# Pairing a minibinder with a charged strand edge

An exposed β-strand offers backbone hydrogen bonds to any strand that can lie alongside it. The difficulty is in the side chains. At this site, on a carboxypeptidase regulatory-like domain-containing protein from Oscillatoriales, arginines and acidic residues are interspersed with hydrophobic ones, so a partner has to negotiate both charge and shape.

Target sequence: MTKEIVLVSNKIRLETIRHRVAIAGQVKDAQTEQVIPGAVVEIADMPESLKSKIDLLAGLYGDDWEKRVERPDRTRTRVDGYFYFQDLPDGKYTLTASLPGTGTRYSADPTIKTIPPGSDPESDQTEVEVSRDPETGAIAIPTVNFYFQPTALEGNVTNNSDDQAVVMAKVEIEGSGEYTFADNDGNYLLSGLEASRDTSSPRQVIVKVVAQGYQQETSQLVDLNQGQVTIQDFSLTRKNGVVNT

Starting 74-residue minibinder: MLYTQTFTVTIDPDDDDDDEESLKEIAEEALRLAIRRLIDERGLDNILEVDDEARVIERSDNQFTAQINVRYEE

Predicted starting complex, target first:
Amino acid sequence: MTKEIVLVSNKIRLETIRHRVAIAGQVKDAQTEQVIPGAVVEIADMPESLKSKIDLLAGLYGDDWEKRVERPDRTRTRVDGYFYFQDLPDGKYTLTASLPGTGTRYSADPTIKTIPPGSDPESDQTEVEVSRDPETGAIAIPTVNFYFQPTALEGNVTNNSDDQAVVMAKVEIEGSGEYTFADNDGNYLLSGLEASRDTSSPRQVIVKVVAQGYQQETSQLVDLNQGQVTIQDFSLTRKNGVVNT
Amino acid sequence: MLYTQTFTVTIDPDDDDDDEESLKEIAEEALRLAIRRLIDERGLDNILEVDDEARVIERSDNQFTAQINVRYEE
């Protein structure tokens, strides 16, 4: 940590502080790989020296400690989905993440992947090590990535006579205003869906498909469960029974 | 090596009619100049992220404080 103070004028003071990043990572949607801003990331296991500092700070802040968004052991992802922990002692760490305010649109718990410093592929190991070269002081930065499984509905829309894709078929959830269109391969994805707040039962929805030149498909009853991608395919019949190209 | 550099500007308001929007503009100008200096020193290609706007940390009768973070590699 390096600090500099510069007087811009007799009334304006600029201060700069430089922090070394020790752990970095992202929080993402497991299906789309889009970043998730505003996720809360916390250090669950840490070296004793850091834990003692955290306990001291908690005692000093009292009731305000649990409300602090930025702490040595807690941060939030930025708009790019990145988070950083800085100025950490050498040792072993595990992290957790949560999505406040998303309700049932994502799984309660993420999948955690790690990348040790100097490695390329993600690992199923959840523990990372912060270490410092004793000669240079350089910190090798491990990566911790969090993937939250969305509540979503996907599938394929085909012509029932030749199994060809029904491009631009409209797939919609009745009564919610949520809809999407099938792509050139007939695939569709509805993401960001809510599930039942009662975790003992699914949210049941009626899914409708409409496409130009096709008979309106009868509604399908589909179960949505928190943090699960539900697959529902549709096979549509052409109007007037035409089956040739 | 990856760094976060936190730039903090503190302004002592001259009189009682300075409002928060005016103070924030003054602070953002000072922060922008400091960040430009960092970019000149490190090279634009090494700047990974700059906060979209300054965050107001303190507003009182005798101090206005705002902050911006920049992430970069060295």
């Amino acid at each position: 940590m390096t600090k500099e103070i510069v007087l811009v004028s007799n009334k304006i003071r600029l201060e700069t502080i430089r922090h070394r990043v020790a752990i970095a990572g992202q929080v993402k949607d497991a299906q789309t790989e889009q970043v998730i801003p505003g996720a809360v990331v916390e250090i669950a296991d840490m070296p004793e020296s850091l834990k003692s500092k955290i306990d001291l700070l908690a005692g000093l802040y009292g009731d305000d400690w649990e409300k602090r968004v930025e702490r040595p052991d807690r941060t939030r992802t930025r708009v790019d989905g990145y988070f950083y922990f800085q100025d950490l002692p050498d040792g072993k760490y595990t992290l957790t993440a949560s999505l406040p305010g998303t309700g049932t649109r994502y799984s309660a718990d993420p999948t955690i992947k790690t990348i040790p410093p100097g490695s390329d592929p993600e690992s199923d190991q959840t523990e990372v090590e912060v270490s410092r070269d004793p000669e240079t002081g350089a910190i090798a930065i491990p990566t911790v990535n969090f993937y939250f499984q969305p509540t979503a509905l996907e599938g394929n829309v085909t012509n029932n006579s030749d199994d060809q894709a029904v491009v631009m078929a409209k797939v919609e959830i009745e009564g919610s205003g949520e809809y999407t269109f099938a792509d050139n391969d007939g695939n569709y994805l509805l993401s960001g869906l809510e599930a039942s707040r009662d975790t003992s039962s699914p949210r049941q929805v009626i899914v409708k498909v409409v496409a130009q030149g096709y008979q309106q498909e009868t509604s399908q009853l589909v179960d949505l469960n928190q943090g699960q991608v539900t697959i529902q395919d549709f096979s549509l019949t052409r109007k007037n029974g035409v089956v040739n190209t | 090596m990856l760094y976060t550099q936190t730039f903090t500007v503190t302004i002592d308001p001259d009189d009682d009619d300075d409002d928060e929007e005016s103070l924030k503009e003054i602070a953002e100008e000072a922060l922008r100049l400091a960040i430009r200096r960092l970019i000149d020193e490190r090279g634009l290609d090494n700047i990974l992220e700059v906060d979209d706007e300054a965050r107001v940390i303190e507003r009182s009768d005798n101090q206005f404080t705002a902050q911006i973070n920049v992430r970069y590699e060295e």

All the structures and binding effects described here were computed, and none was measured.

In the starting model, the binder's first strand ran antiparallel to the target's Lys11 through Val21, while its helix and other strands reached neighboring side chains. A script chose the substitutions, and each variant was compared with the parent sequence, meaning the best design up to that point.

## T6S+E49A

With T6S+E49A in place, the target was predicted to be engaged better than by the starting design. Binder Ser6 kept threonine's backbone pairing with target Ile17 and added a backbone hydrogen bond to Thr16. On the second strand, Glu49 had sat near the target's Asp80, which alanine only grazed. Relief of charge repulsion may have helped, although neither substitution was tested alone. Both were carried forward.

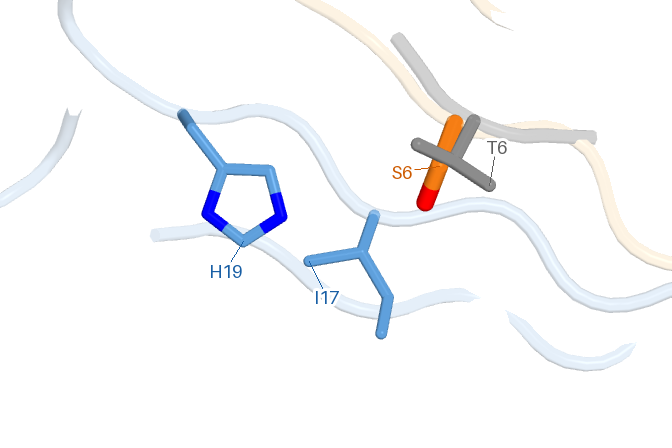
T6S beside target Ile17 and His19, with the old side chain in gray, the new one in orange and target residues in blue. These views use one predicted model apiece and draw its polar contacts as dashes; only those that persist from model to model count as bonds in the text.

## R55Q

Introducing R55Q loosened the modelled grip on the target. Arg55, on the binder's third strand, had formed a salt bridge with target Glu70, whereas the shorter, neutral glutamine found no lasting partner. Losing the charge pair was the likely cost, and arginine stayed.

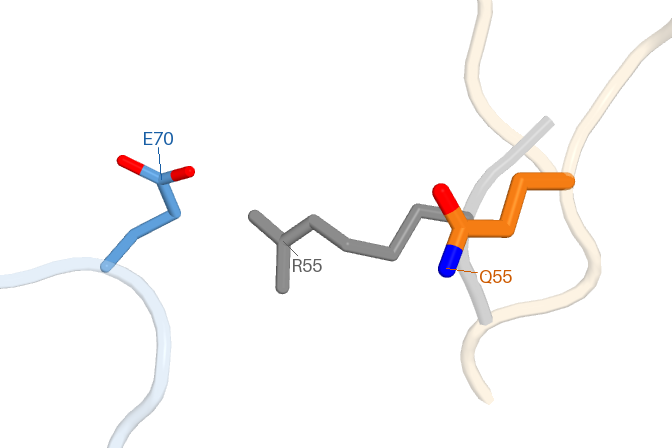
R55Q with target Glu70.

## Y3E

When the binder carried Y3E, its predicted affinity fell sharply. Tyr3, in the pairing strand, had rested against target Arg18 and Arg20. Glutamate might seem a natural partner for arginines, but the variant could not be placed reliably on the target. A broad aromatic face probably suited those long side chains better than a small charged group, and tyrosine was retained.

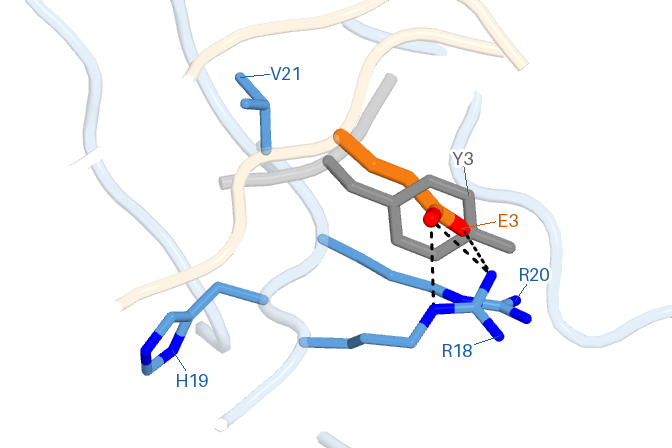
Y3E with target Arg18, His19, Arg20 and Val21.

## L2P

With L2P in place, computed engagement was far worse than for the parent sequence. Binder Leu2 had paired its backbone with target Val21 and nestled its side chain against Val21, Tyr84 and Ile141. The proline variant yielded no trustworthy complex. Proline lacks an amide hydrogen and fits poorly within a strand, so it plausibly disrupted both roles. Leucine remained.

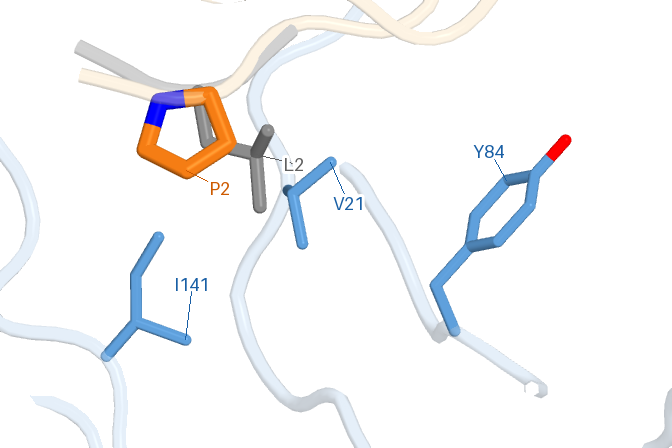
L2P with target Val21, Tyr84 and Ile141.

## D14W+R71D

Grafting D14W+R71D onto the parent sequence greatly weakened its predicted grip. Asp14, in a binder loop, had touched target Lys11. Arg71, on the fourth strand, had lain against target Tyr84 and formed a salt bridge with Asp80, though close to the similarly charged Arg78.

The variant's position on the target was too uncertain to reveal new contacts. An aspartate near Asp80 or a bulky tryptophan beside Lys11 could have been responsible, and both were discarded.

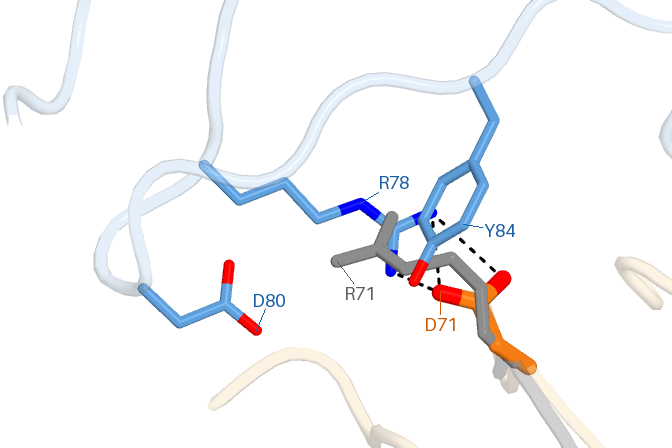
R71D with target Arg78, Asp80 and Tyr84.

## L48K

Once the binder carried L48K, its predicted affinity rose. Neither leucine nor lysine at this second-strand position made persistent contact with the target. Binder Thr4 regained a contact with target Gln86 that had disappeared with T6S+E49A, but the contacts offered no direct explanation for the gain. Lys48 joined the parent sequence.

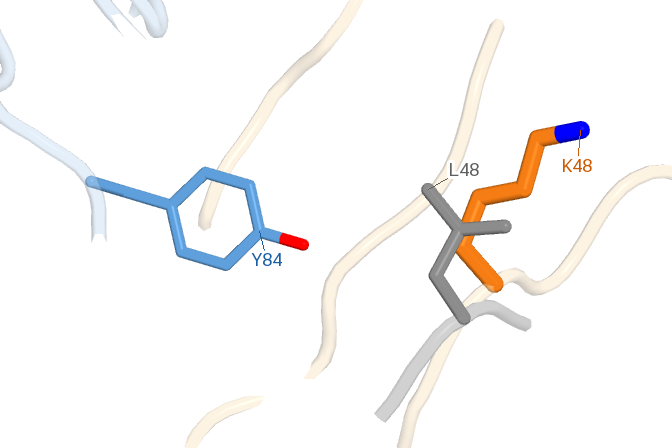
L48K with target Tyr84.

## T8I

With T8I in place, the modelled binder engaged the target less well. Its backbone pairing with target Glu15 survived. Nearby, binder Gln5 and Ser6 lost their hydrogen bonds to target Thr16, while Gln5 gained one to the backbone of Ile17. Whether that rearrangement caused the decline was unclear. Threonine was kept.

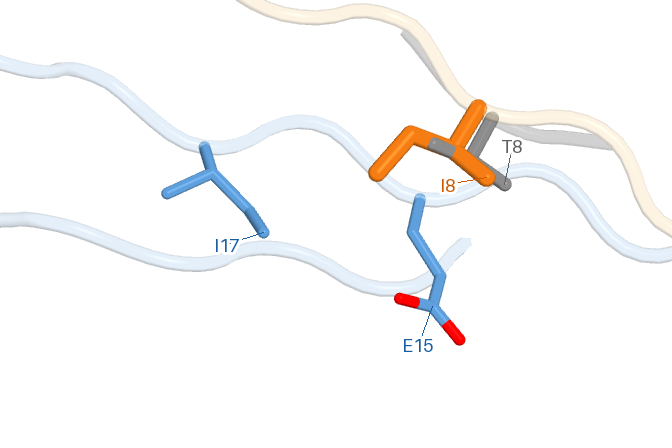
T8I with target Glu15 and Ile17.

## T4I

Adding T4I to the parent sequence tightened its predicted grip. Binder Thr4 had touched and hydrogen-bonded to target Gln86. Isoleucine gave that up, preserved the backbone pairing with His19, and settled against Val21 and Tyr84, the patch also used by binder Leu2. Like threonine, isoleucine is β-branched and comfortable in a strand, and its extra hydrocarbon probably covered this patch better.

Elsewhere, binder Ser6 gained a hydrogen bond to target His19, and binder Arg71 recovered its salt bridge with Asp80 and no longer crowded Arg78. Ile4 was adopted.

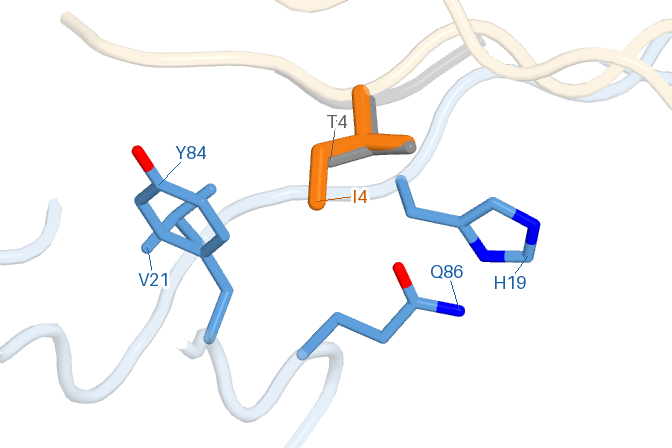
T4I with target His19, Val21, Tyr84 and Gln86.

## R71Y

When the binder carried R71Y, its computed affinity increased. Arg71 had formed a salt bridge with target Asp80 and both touched and hydrogen-bonded to Tyr84. Tyrosine surrendered the polar interactions and lay against Arg78 and Tyr84. The salt bridge was therefore dispensable, and a neutral ring seemed better suited to a spot flanked by opposite charges. Tyr71 entered the parent sequence.

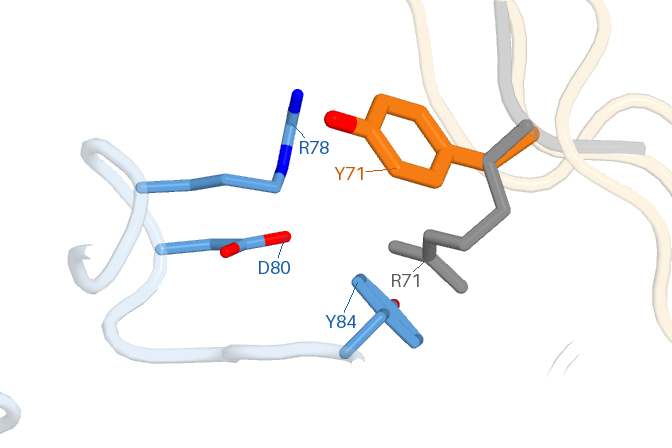
R71Y with target Arg78, Asp80 and Tyr84.

## D12A+Q67R

With D12A+Q67R in place, the target was predicted to be engaged about as well as by the parent sequence. In the loop after the binder's first strand, Ala12 kept the backbone pairing with target Lys11 but lost aspartate's additional contact with it. On the fourth strand, Arg67 made a salt bridge with target Glu70, which glutamine had only brushed. Binder Ile11 also lost contact with target Ile12. These changes may have cancelled out or mattered little, and the pair was set aside.

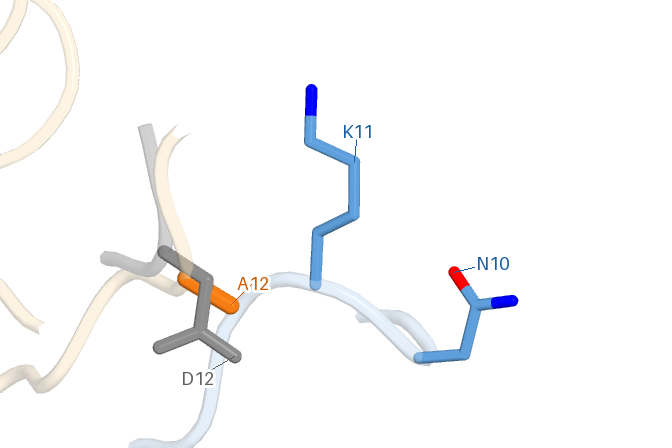
D12A with target Asn10 and Lys11.

## T8I on the updated parent sequence

Grafting T8I onto the parent sequence, which now included Ile4 and Tyr71, left its modelled grip essentially unchanged. Backbone pairing with target Glu15 again persisted, and binder Gln5 and Ser6 again lost their hydrogen bonds to target Thr16. Since those losses occurred in both backgrounds, they could not alone explain the earlier decline. Thr8 stayed.

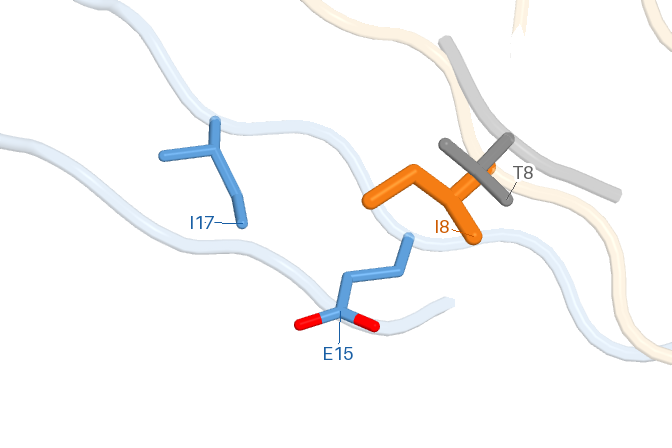
T8I in the updated background, with target Glu15 and Ile17.

## D12A+I26E+E74Q

When the binder carried D12A+I26E+E74Q, its expected affinity rose. Ala12 again kept only the backbone pairing with target Lys11. On the binder's helix, Ile26 had scarcely reached target Ile12, whereas Glu26 formed a salt bridge with Lys11. At the binder's C-terminus, Gln74 replaced glutamate's salt bridge to target Arg18 with a hydrogen bond.

Binder Val9 and Leu31 also came to rest against target Leu14, and binder Ile11 against Lys11. The new charge pair and closer packing could explain the gain, but no substitution was isolated. All three were carried forward.

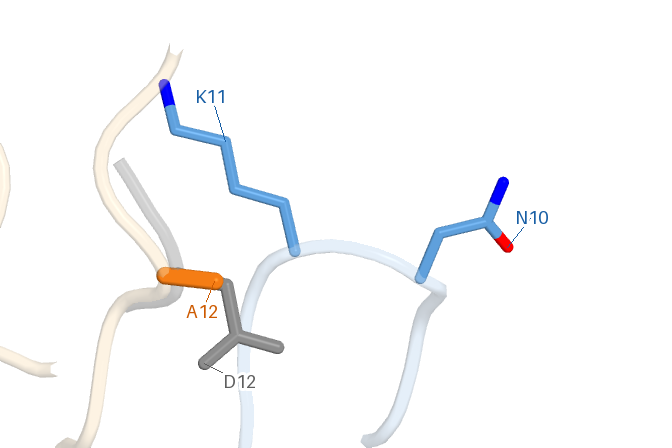
D12A from this variant, with target Asn10 and Lys11.

## R42V

With R42V in place, predicted engagement was poorer than for the parent sequence. Arg42, on the binder's helix, had by then formed a salt bridge with target Glu4, and valine made no sustained contact.

The effects spread further. Binder Gln5 lost its hydrogen bonds to target Thr16 and Ile17 and its contact with Arg18, although it still lay against Thr16. Binder Asp18 and Leu23 newly touched target Lys11 and Ile12, respectively. This suggested that the arginine had helped position the binder, and it was retained.

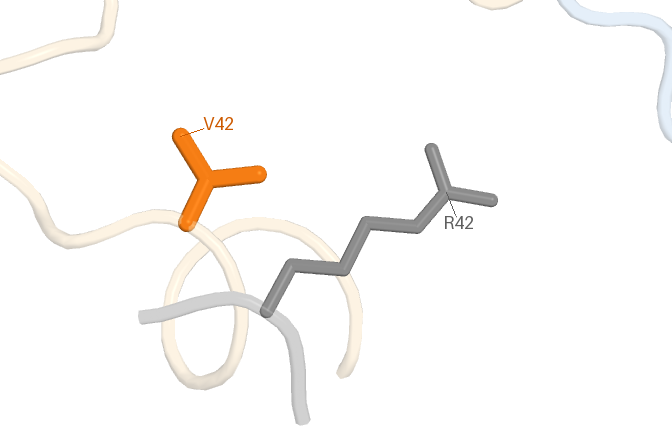
R42V with the old binder superimposed on the new pose, where no target residue is near enough to be drawn.

## M1F+I11M

Introducing M1F+I11M loosened the computed grip. At the start of the binder's pairing strand, phenylalanine touched target Arg20 and Ala138, just as methionine had. At the other end, Met11 only skimmed target Lys11 and Ile12, where isoleucine had sat against Lys11. Binder Glu26 also lost its salt bridge to Lys11. Disruption around that lysine was a plausible cause, though Phe1 could not be excluded. Neither substitution was kept.

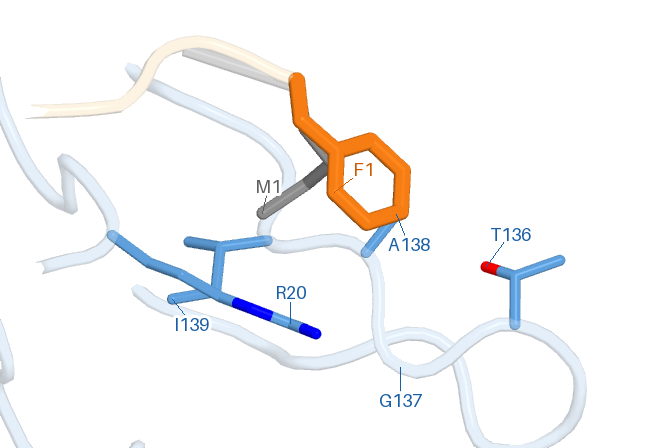
M1F with target Arg20, Thr136, Gly137, Ala138 and Ile139.

## I57L

When the binder carried I57L, its predicted affinity held roughly steady. Both isomers lay against target Glu70 from the third strand, suggesting that the contact was insensitive to their branching. The parent sequence kept isoleucine.

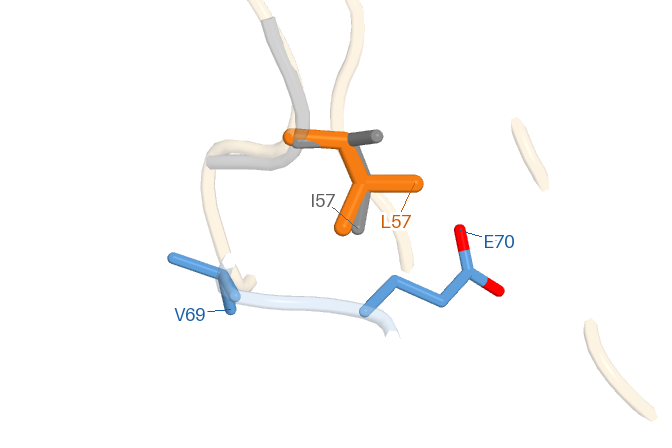
I57L with target Val69 and Glu70.

## What this target wants from a binder

The best design overall was the D12A+I26E+E74Q variant, which also inherited T4I, T6S, L48K, E49A and R71Y. It was predicted to bind far better than the starting design, with a confidently modelled interface.

Final sequence: MLYIQSFTVTIAPDDDDDDEESLKEEAEEALRLAIRRLIDERGLDNIKAVDDEARVIERSDNQFTAQINVYYEQ

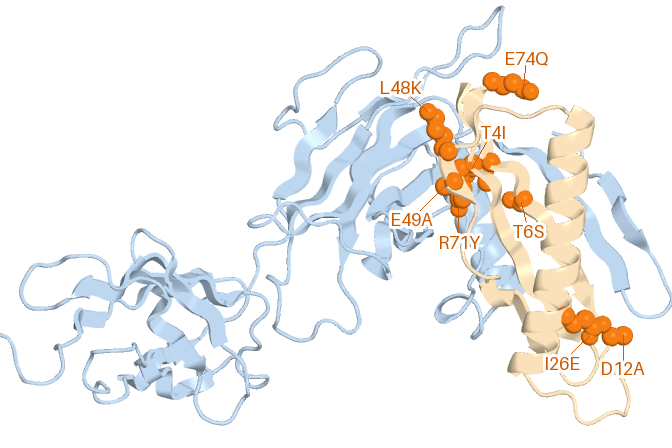
The final complex, with the target in pale blue, the binder in pale orange and side chains that differ from the start as orange spheres.

The predictions favored an unbroken strand pairing, with the binder's even-numbered positions from 2 to 12 bonded to the target backbone from Val21 to Lys11. They favored aliphatic side chains at binder positions 2 and 4, over target Val21 and Tyr84, and tyrosines at 3 and 71, against Arg18 and Arg20 and against Arg78 and Tyr84, respectively.

Around that core, the models preferred arginine at binder positions 42 and 55, within reach of target Glu4 and the loop holding Glu70. More tentatively, they supported binder Glu26 and Ile11 beside target Lys11, hydrophobic cover for target Leu14, and no acidic side chain facing Asp80.

The clearest things to avoid, according to the predictions, were proline at binder position 2, glutamate in place of Tyr3, and the D14W+R71D combination. Isoleucine at position 8 brought no benefit. Salt bridges were worth judging individually, since some appeared to support predicted binding while the one at position 71 was profitably traded for an aromatic ring.